Side-Chain Preferences of a Nanobody Against CtrA

The chosen site on CtrA, a cell cycle response regulator from Alphaproteobacteria, posed a mixed chemical problem. Its helices and loops set greasy side chains beside charged ones and accessible backbone, so a binder had to cover nonpolar surface without stranding polar groups.

Target sequence: MDVDGKPVHLTGKEYQMLELLSLRKGTTLTKEMFLNHLYGGMDEPELKIIDVFICKLRKKLSEVTGGENYIETVWGRGYVLRDPAPAEQTDGPRLALRA

Starting nanobody: EVQLVESGGGLVQPGGSLRLSCAASGVTGDIVNMGWFRQAPGKGREFVATHLKLLRIRRTNYADSVKGRFTISRDNAGNSVYLQMNSLRAEDTAVYYCLFVLRDPEDRYTFYKYWGQGTQVTVSS

A model of the two together, with the target as the first chain:
């Protein structure tokens, strides 16, 4: 039984997405940009797979960062990696994270 | 094996100061996150402060409730993290836990989370 050092494992695709987000920190990346980065125009899946990968990456990144959400959805555009914004007022940590 | 040793908790009067320490031994990979969390009686564990170094992400962050009063720092070797707590208030009373997140030296896609056993901080008149 190894309770200490609980693993968090990223797939290769998830890691590549994190690398791209990190390299382009602050810049909104479209699903097409992610798909091109991951597949290079070869055997590309549907764009919606990027949403699935982001969902998984968010959860794993939260575990690695201790609960912070660094990946922001920019509705109608894509995803961006940003430092979490400071709460101004009336922000509870339990209720602050709604897409 | 990685071991975390926490110290510095105790009883202090409101307005006082404490410094928490957490030292990691047996570290064989990169430490990508060092942080502090706390749990008051009857509440869930809440974020206090973090020092993150992951890829191009560099961030020192604090919960709003402690900003300006608490300071997270690390030593130059990078295996110890500290939490300087000033202007302590009764609501800071909690068990404080350190968190280290290490990257596996043999598998860059794998990270391991390690939690300390906790140290009690009590702020009471």
């Amino acid at each position: 039984m190894d309770v200490d050092g609980k693993p968090v494992h990223l797939t290769g695709k998830e890691y590549q997405m994190l690398e791209l987000l990190s390299l382009r920190k602050g810049t909104t990346l479209t699903k097409e940009m992610f798909l091109n980065h991951l597949y290079g125009g070869m055997d590309e899946p549907e764009l919606k797979i990027i949403d699935v990968f982001i969902c998984k990456l968010r959860k794993k990144l939260s575990e690695v960062t201790g609960g912070e959400n660094y990946i922001e959805t920019v509705w109608g555009r894509g995803y961006v990696l940003r430092d979490p914004a400071p709460a101004e007022q009336t922000d509870g940590p339990r209720l602050a994270l709604r897409a | 094996e990685v071991q975390l040793v926490e110290s510095g908790g105790g009883l202090v009067q409101p307005g006082g100061s404490l410094r928490l320490s957490c030292a990691a031994s047996g570290v064989t990979g990169d430490i990508v996150n060092m942080g502090w969390f706390r749990q008051a009686p009857g509440k869930g564990r809440e974020f206090v402060a973090t020092h993150l170094k992951l890829l191009r992400i560099r961030r020192t962050n604090y919960a709003d409730s402690v900003k300006g009063r608490f300071t997270i720092s690390r030593d130059n070797a990078g295996n110890s993290v500290y939490l300087q707590m000033n202007s302590l208030r009764a609501e800071d009373t909690a068990v404080y836990y350190c968190l280290f997140v290490l990257r596996d030296p043999e598998d860059r896609y794998t990270f391991y989370k390690y939690w300390g056993q906790g140290t009690q901080v009590t702020v009471s008149s």

Residues are numbered sequentially along each chain, not by an antibody scheme. All structures, and all gains, losses and ties, were estimated by computation rather than measured. Each candidate carried swaps in the nanobody and was compared with the template, the best design up to that point.

1. Val101Thr and Arg103Gln altered CDR3, where the valine lay against target Val64 and the arginine hydrogen-bonded to target Tyr15. The pair was expected to help, and this candidate became the template. Thr101 kept the packing and added a hydrogen bond to the Val64 backbone, while Gln103 only grazed Tyr15. A hydroxyl on a valine-sized side chain plausibly suited this spot, although neither swap was tested alone.

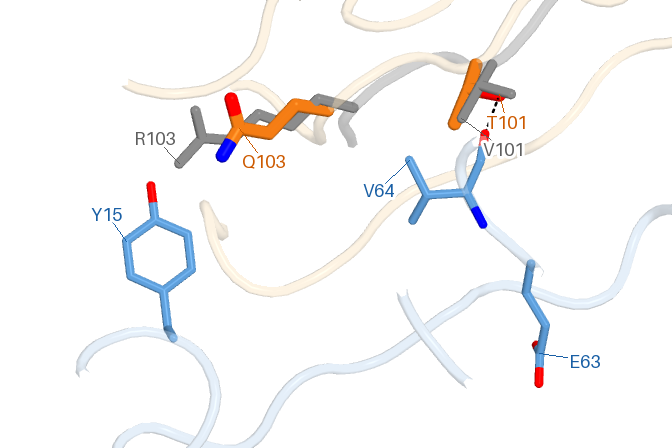
Val101Thr and Arg103Gln near Tyr15, Glu63 and Val64, with old side chains gray, new ones orange and target residues blue. Here and below, any dashes link polar atoms that lie close in one sampled model; the text goes by what most predictions agree on, which may be fewer bonds.

2. Arg59Thr came with Thr110Met and Tyr112Phe. The arginine had touched target Tyr70, Pro84 and the Arg82 backbone, the threonine had hydrogen-bonded to target His9, and the tyrosine had rested on target Pro7. The candidate underperformed in silico. Phe112 still met Pro7, but Thr59 reached only Asp83 and Pro84, and Met110 packed without hydrogen bonding. The lost polar contacts were a likely cost.

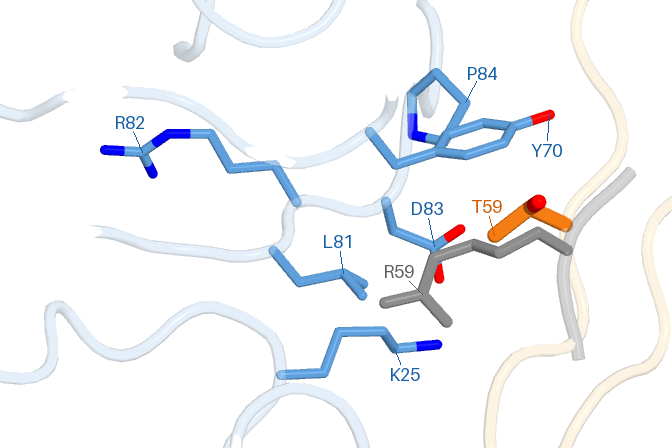
Arg59Thr beside target Tyr70, Arg82, Asp83 and Pro84.

3. Arg59Tyr placed a ring where the arginine met target Tyr70 and Pro84, while Arg108Lys shortened a side chain lying on target Tyr15. Together they were expected to hurt greatly. No reliable binding arrangement emerged, so the contacts offered no explanation.

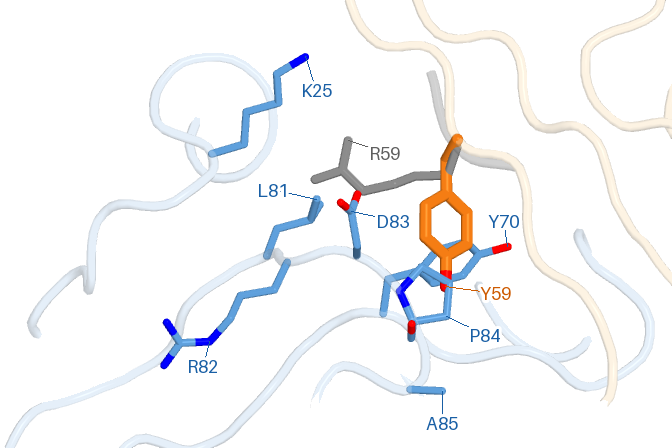
Arg59Tyr near target Tyr70 and Leu81 to Ala85, with the variant overlaid on the template's pose.

4. Leu55Trp and Arg56Val changed CDR2 where it faced a target helix. The leucine had covered Tyr15, Leu18, Glu19 and Ser22; the arginine had packed against Ser22 and Leu23, its backbone bonding to Ser22 and Lys25. In silico, the candidate underperformed badly. Its placement was uncertain, but tryptophan's bulk or valine's branching near the backbone may have disturbed the fit.

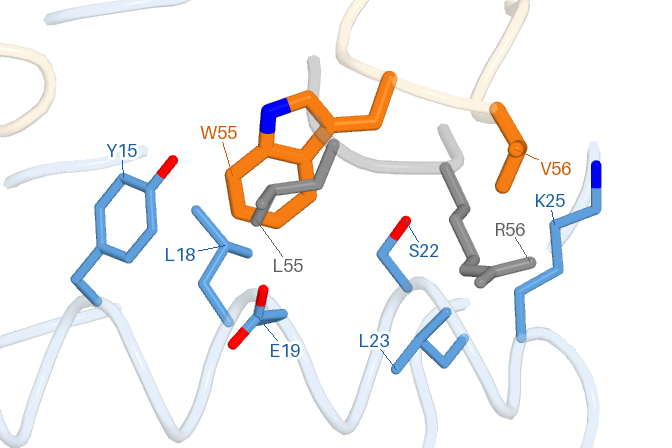
Leu55Trp and Arg56Val facing target Tyr15, Leu18, Glu19, Ser22 and Leu23.

5. Tyr109Leu replaced a ring lying on target Gly12 and Tyr15, and Lys113Arg replaced a lysine that formed a salt bridge with target Asp4 and touched Glu63. The predicted effect was neutral, and the template stayed. Leu109 preserved the packing and the backbone bond to target Leu10, suggesting that aromaticity was dispensable. Arg113 exchanged the salt bridge for a hydrogen bond to the target's Lys6 backbone.

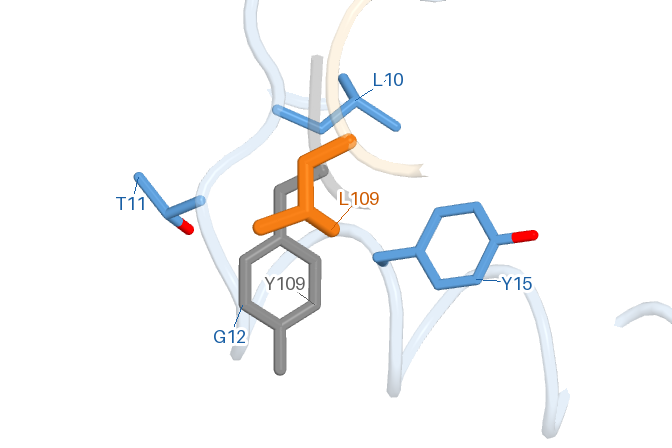
Tyr109Leu beside target Leu10, Thr11, Gly12 and Tyr15.

6. Leu52Ile, Leu55Asp and Tyr109Gly changed residues that packed, respectively, on target Thr65 and Tyr70, on the helix around Leu18, and on Gly12 and Tyr15. A large predicted loss followed. Ile52 held its contacts, but Asp55 scarcely reached the helix and Gly109 retained only its backbone bond. Removing nonpolar cover, and bringing a carboxylate near target Glu19, probably both mattered.

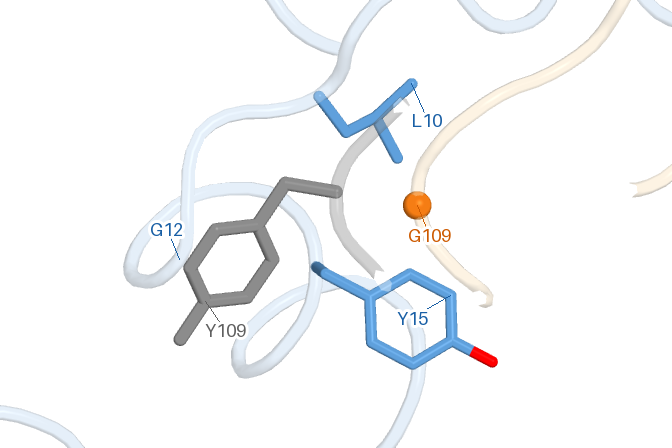
Tyr109Gly beside target Leu10, Gly12 and Tyr15.

7. Arg108Val and Phe111Val shrank side chains resting on target Tyr15 and on target Leu10 and Val64, respectively. This candidate fell far below the template in silico. Val108 still touched Tyr15, whereas Val111 kept its backbone bond to target Val8 but packed only on that residue. Valine was apparently too short to bridge Leu10 and Val64.

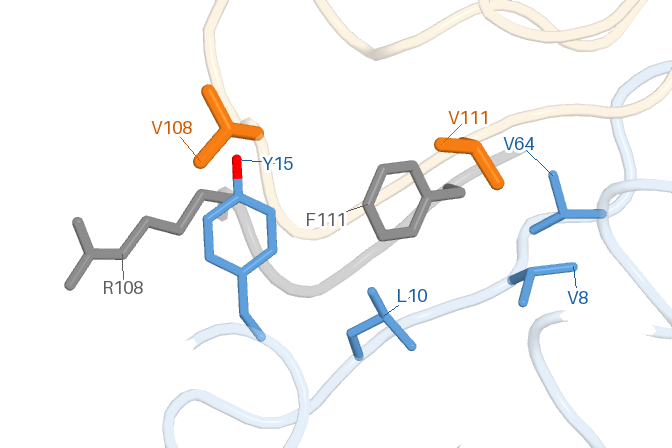
Phe111Val and Arg108Val among target Val8, Leu10, Tyr15 and Val64.

8. Ile57Val trimmed a side chain touching target Leu81, and Leu99Thr replaced one that brushed target Thr65 and Gly66. The swaps were expected to hurt severely. Without a dependable model of the complex, reduced nonpolar bulk remained only a possible cause.

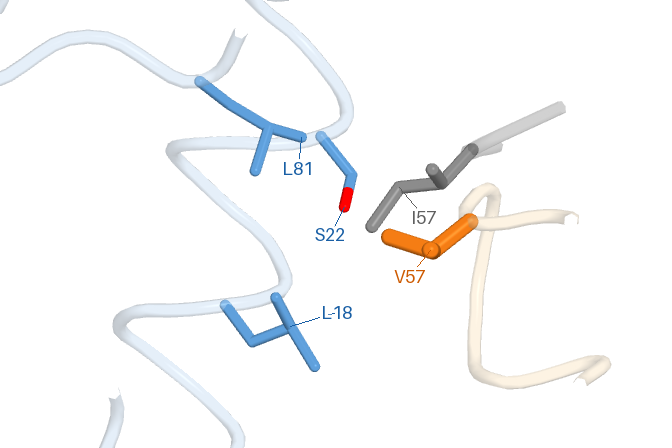
Ile57Val near target Leu18, Ser22 and Leu81.

9. Arg56Ile changed the residue against target Ser22 and Leu23, while Tyr109Trp enlarged the ring over target Gly12 and Tyr15. The candidate underperformed by a wide margin in silico. It could not be placed with confidence; branching near the backbone at position 56 and crowding at 109 were both conceivable reasons.

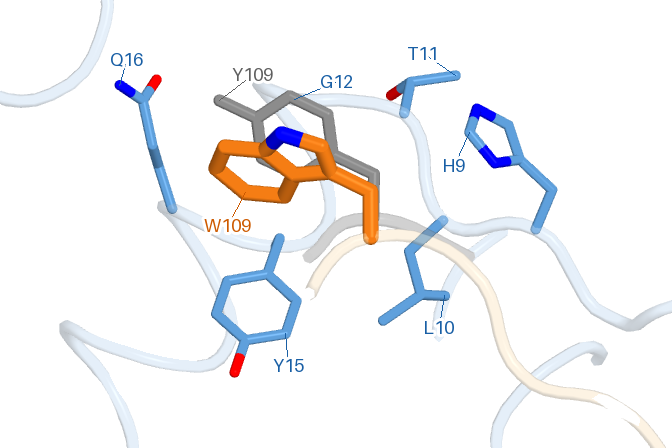
Tyr109Trp near target Leu10, Gly12, Tyr15 and Gln16.

10. Val32Ile, Leu54Ile and Leu55Ile put isoleucine at a position skimming target Val64, one packing on target Leu18, and one spanning the helix from Tyr15 to Ser22. The combination was expected to hurt. Ile32 and Ile55 kept their predecessors' partners, but Ile54 made only glancing contact with Leu18, hinting that shape mattered even at equal size.

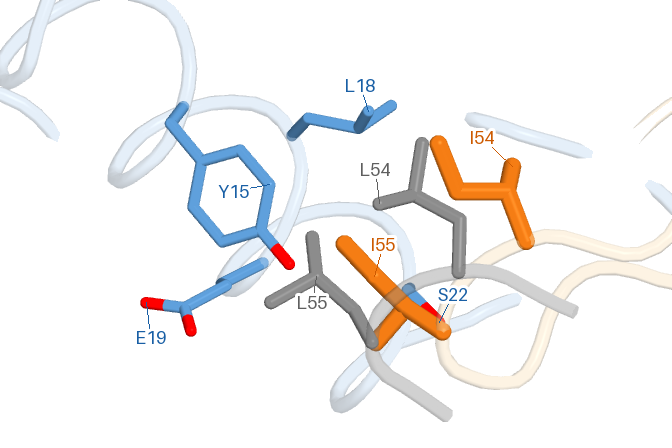
Leu55Ile and Leu54Ile against target Tyr15, Leu18, Glu19 and Ser22.

11. Leu55Val and Ile57Val shortened the residues covering the target's Leu18 helix and Leu81. In silico, the result underperformed heavily. Val57 retained Leu81 and picked up Ser22, but Val55 lost Ser22, and the backbone of binder Arg56 no longer bonded to target Ser22 or Lys25. The smaller side chains may have let the loop shift.

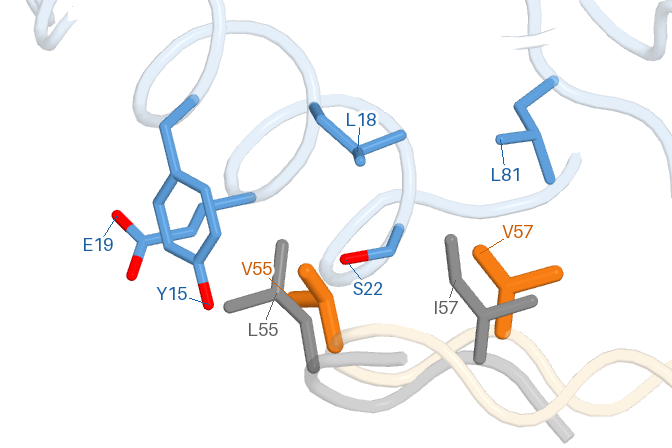
Leu55Val and Ile57Val near target Tyr15, Leu18, Ser22 and Leu81.

12. Leu99Ile altered a marginal contact with target Thr65 and Gly66, and Thr110Ser removed a methyl from the partner of target His9. The candidate underperformed the template in silico. Ile99 had no lasting contact, while Ser110 kept the hydrogen bond but lost the packing, so small losses of nonpolar contact may have added up.

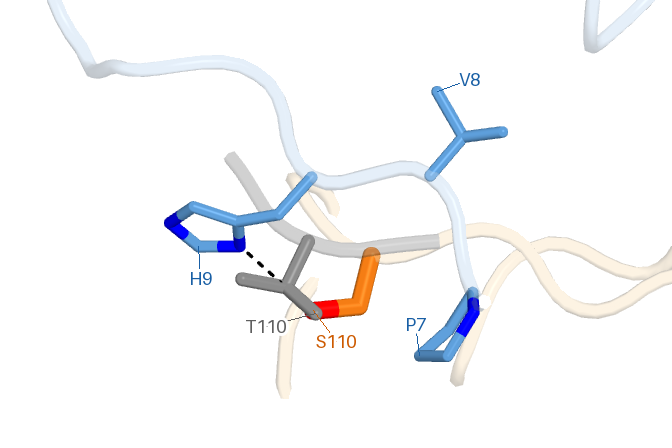
Thr110Ser beside target Pro7, Val8 and His9.

13. Leu55Met made the side chain over the target's Leu18 helix more flexible, and Lys113Gln removed the charge paired with target Asp4. These swaps were expected to hurt. Met55 touched the same residues as leucine, and Gln113 traded the salt bridge for hydrogen bonds to the target backbone at Lys6 and Glu63. The contacts did not settle the cause.

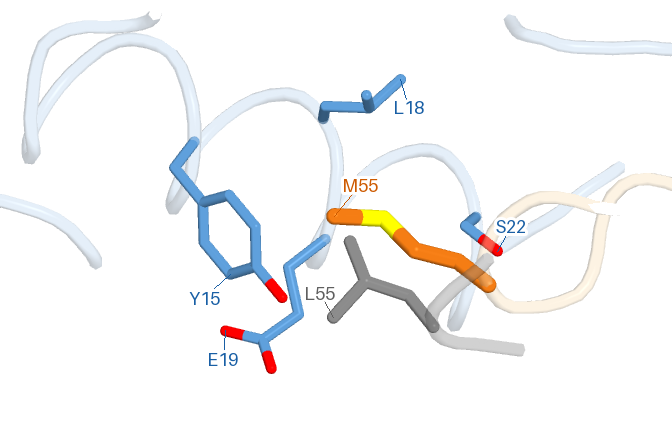
Leu55Met against target Tyr15, Leu18, Glu19 and Ser22.

14. Leu54Arg introduced a charge against target Leu18, while Arg59His shortened the residue reaching target Tyr70, Arg82 and Pro84. The pair was expected to hurt considerably. No trustworthy pose was obtained, though arginine was plausibly a poor partner for the nonpolar Leu18.

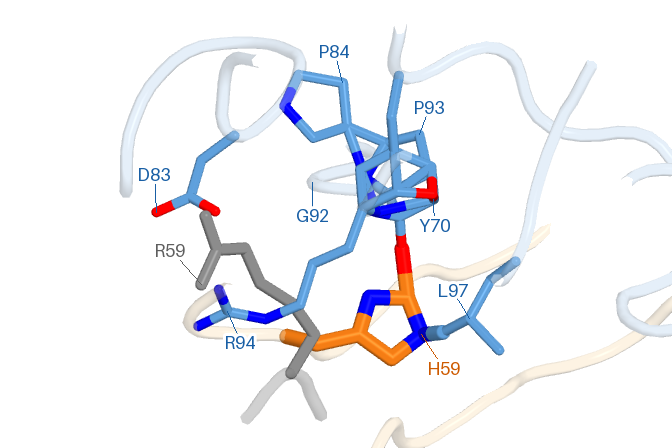
Arg59His with target Tyr70, Asp83, Pro84 and Arg94.

15. Arg59Tyr returned, now with Lys113Pro. The arginine had contacted target Tyr70, Arg82 and Pro84, and the lysine target Asp4 and Glu63. This candidate outperformed the template in silico and replaced it. Tyr59 lay against Lys25, Tyr70 and the stretch from Leu81 to Pro84, hydrogen-bonding to the Leu81 and Asp83 backbone, while Pro113 packed on target Val8. Broader packing and a stiffer CDR3 may have outweighed the lost salt bridge. Given candidate 3, tyrosine's effect seemed to depend on the accompanying swap.

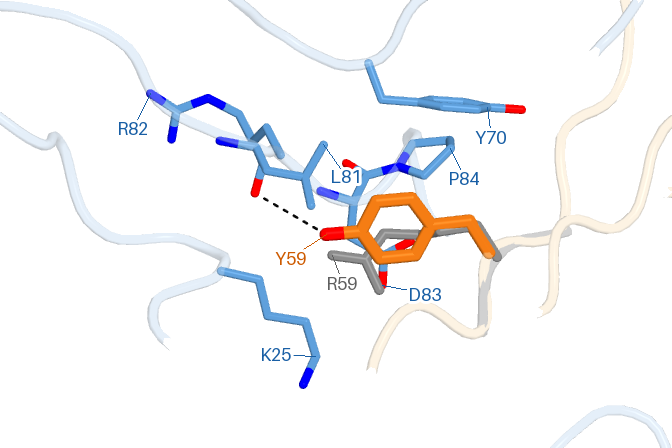
Arg59Tyr among target Lys25, Tyr70 and Leu81 to Pro84, with the old binder overlaid on the new pose.

16. Arg108Lys, at the contact with target Tyr15, was paired with Tyr114Lys, at a position with no persistent target contact. The candidate underperformed the new template sharply in silico. Its binding mode was unresolved, leaving the loss unexplained, although Tyr114 might have supported the nanobody's own loop.

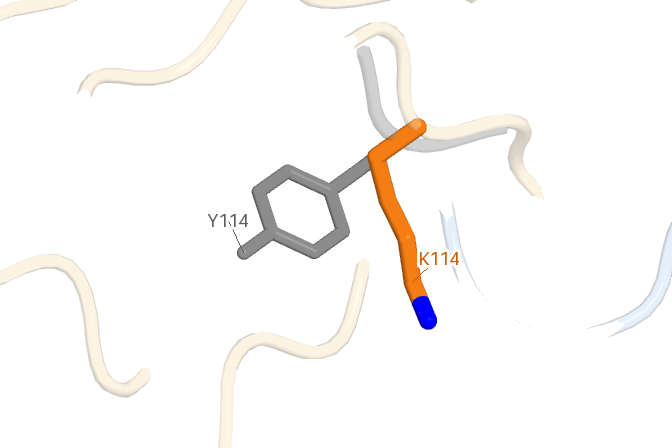
Tyr114Lys in the variant overlaid on the template's pose, with no target residue close enough to draw.

17. His51Leu, Arg56Leu and Arg108Lys were combined. The histidine had no regular target partner, Arg56 met target Ser22 and Leu23, and Arg108 touched target Tyr15. The set was expected to help and became the template. Leu51 stayed off the target, while Leu56 and Lys108 preserved the old contacts, including the backbone bond from position 56 to Ser22. Leucine may have suited Leu23 without the awkward branching of valine or isoleucine, but credit could not be assigned. Lys108 was evidently tolerated here, despite candidates 3 and 16.

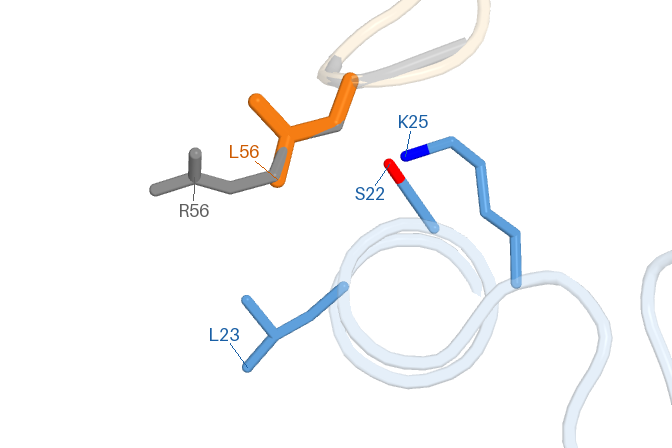
Arg56Leu beside target Ser22, Leu23 and Lys25.

Candidate 17 was the best overall and far outperformed the starting nanobody in silico, with a confidently predicted interface. It carried His51Leu, Arg56Leu, Arg59Tyr, Val101Thr, Arg103Gln, Arg108Lys and Lys113Pro.

Final nanobody: EVQLVESGGGLVQPGGSLRLSCAASGVTGDIVNMGWFRQAPGKGREFVATLLKLLLIRYTNYADSVKGRFTISRDNAGNSVYLQMNSLRAEDTAVYYCLFTLQDPEDKYTFYPYWGQGTQVTVSS

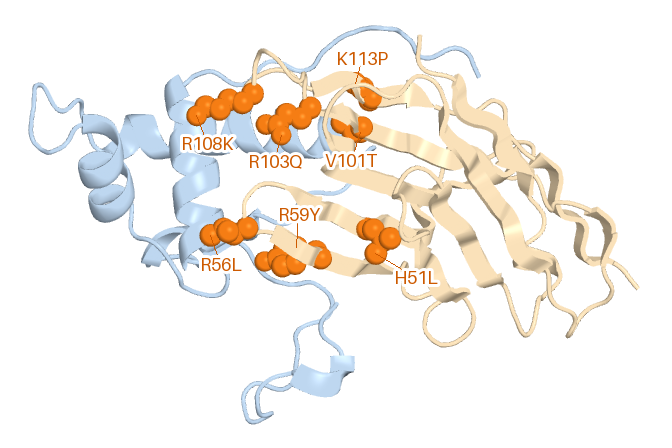
The final complex, with the target pale blue, the binder pale orange and side chains differing from the start as orange spheres.

In CDR2, the predictions favored leucines at binder positions 54 to 56 against the target helix from Tyr15 to Leu23, isoleucine at 57 against Leu81, and tyrosine at 59, combining packing on Tyr70 with hydrogen bonds to target backbone. In CDR3, they favored threonines at 101 and 110 to both pack and hydrogen-bond at target Val64 and His9, phenylalanine at 111 over Leu10 and Val64, and proline at 113 against Val8. Binder positions 109 and 111 paired their backbone with the target's, and 109 accepted either tyrosine or leucine.

The predictions disfavored candidates with shorter side chains at 57, 110 or 111, charge at 54 or 55, valine or isoleucine at 54 to 56, or glycine or tryptophan at 109; no candidate that replaced Leu55 matched its template. Because swaps always came in groups, these preferences remained inferences about combinations.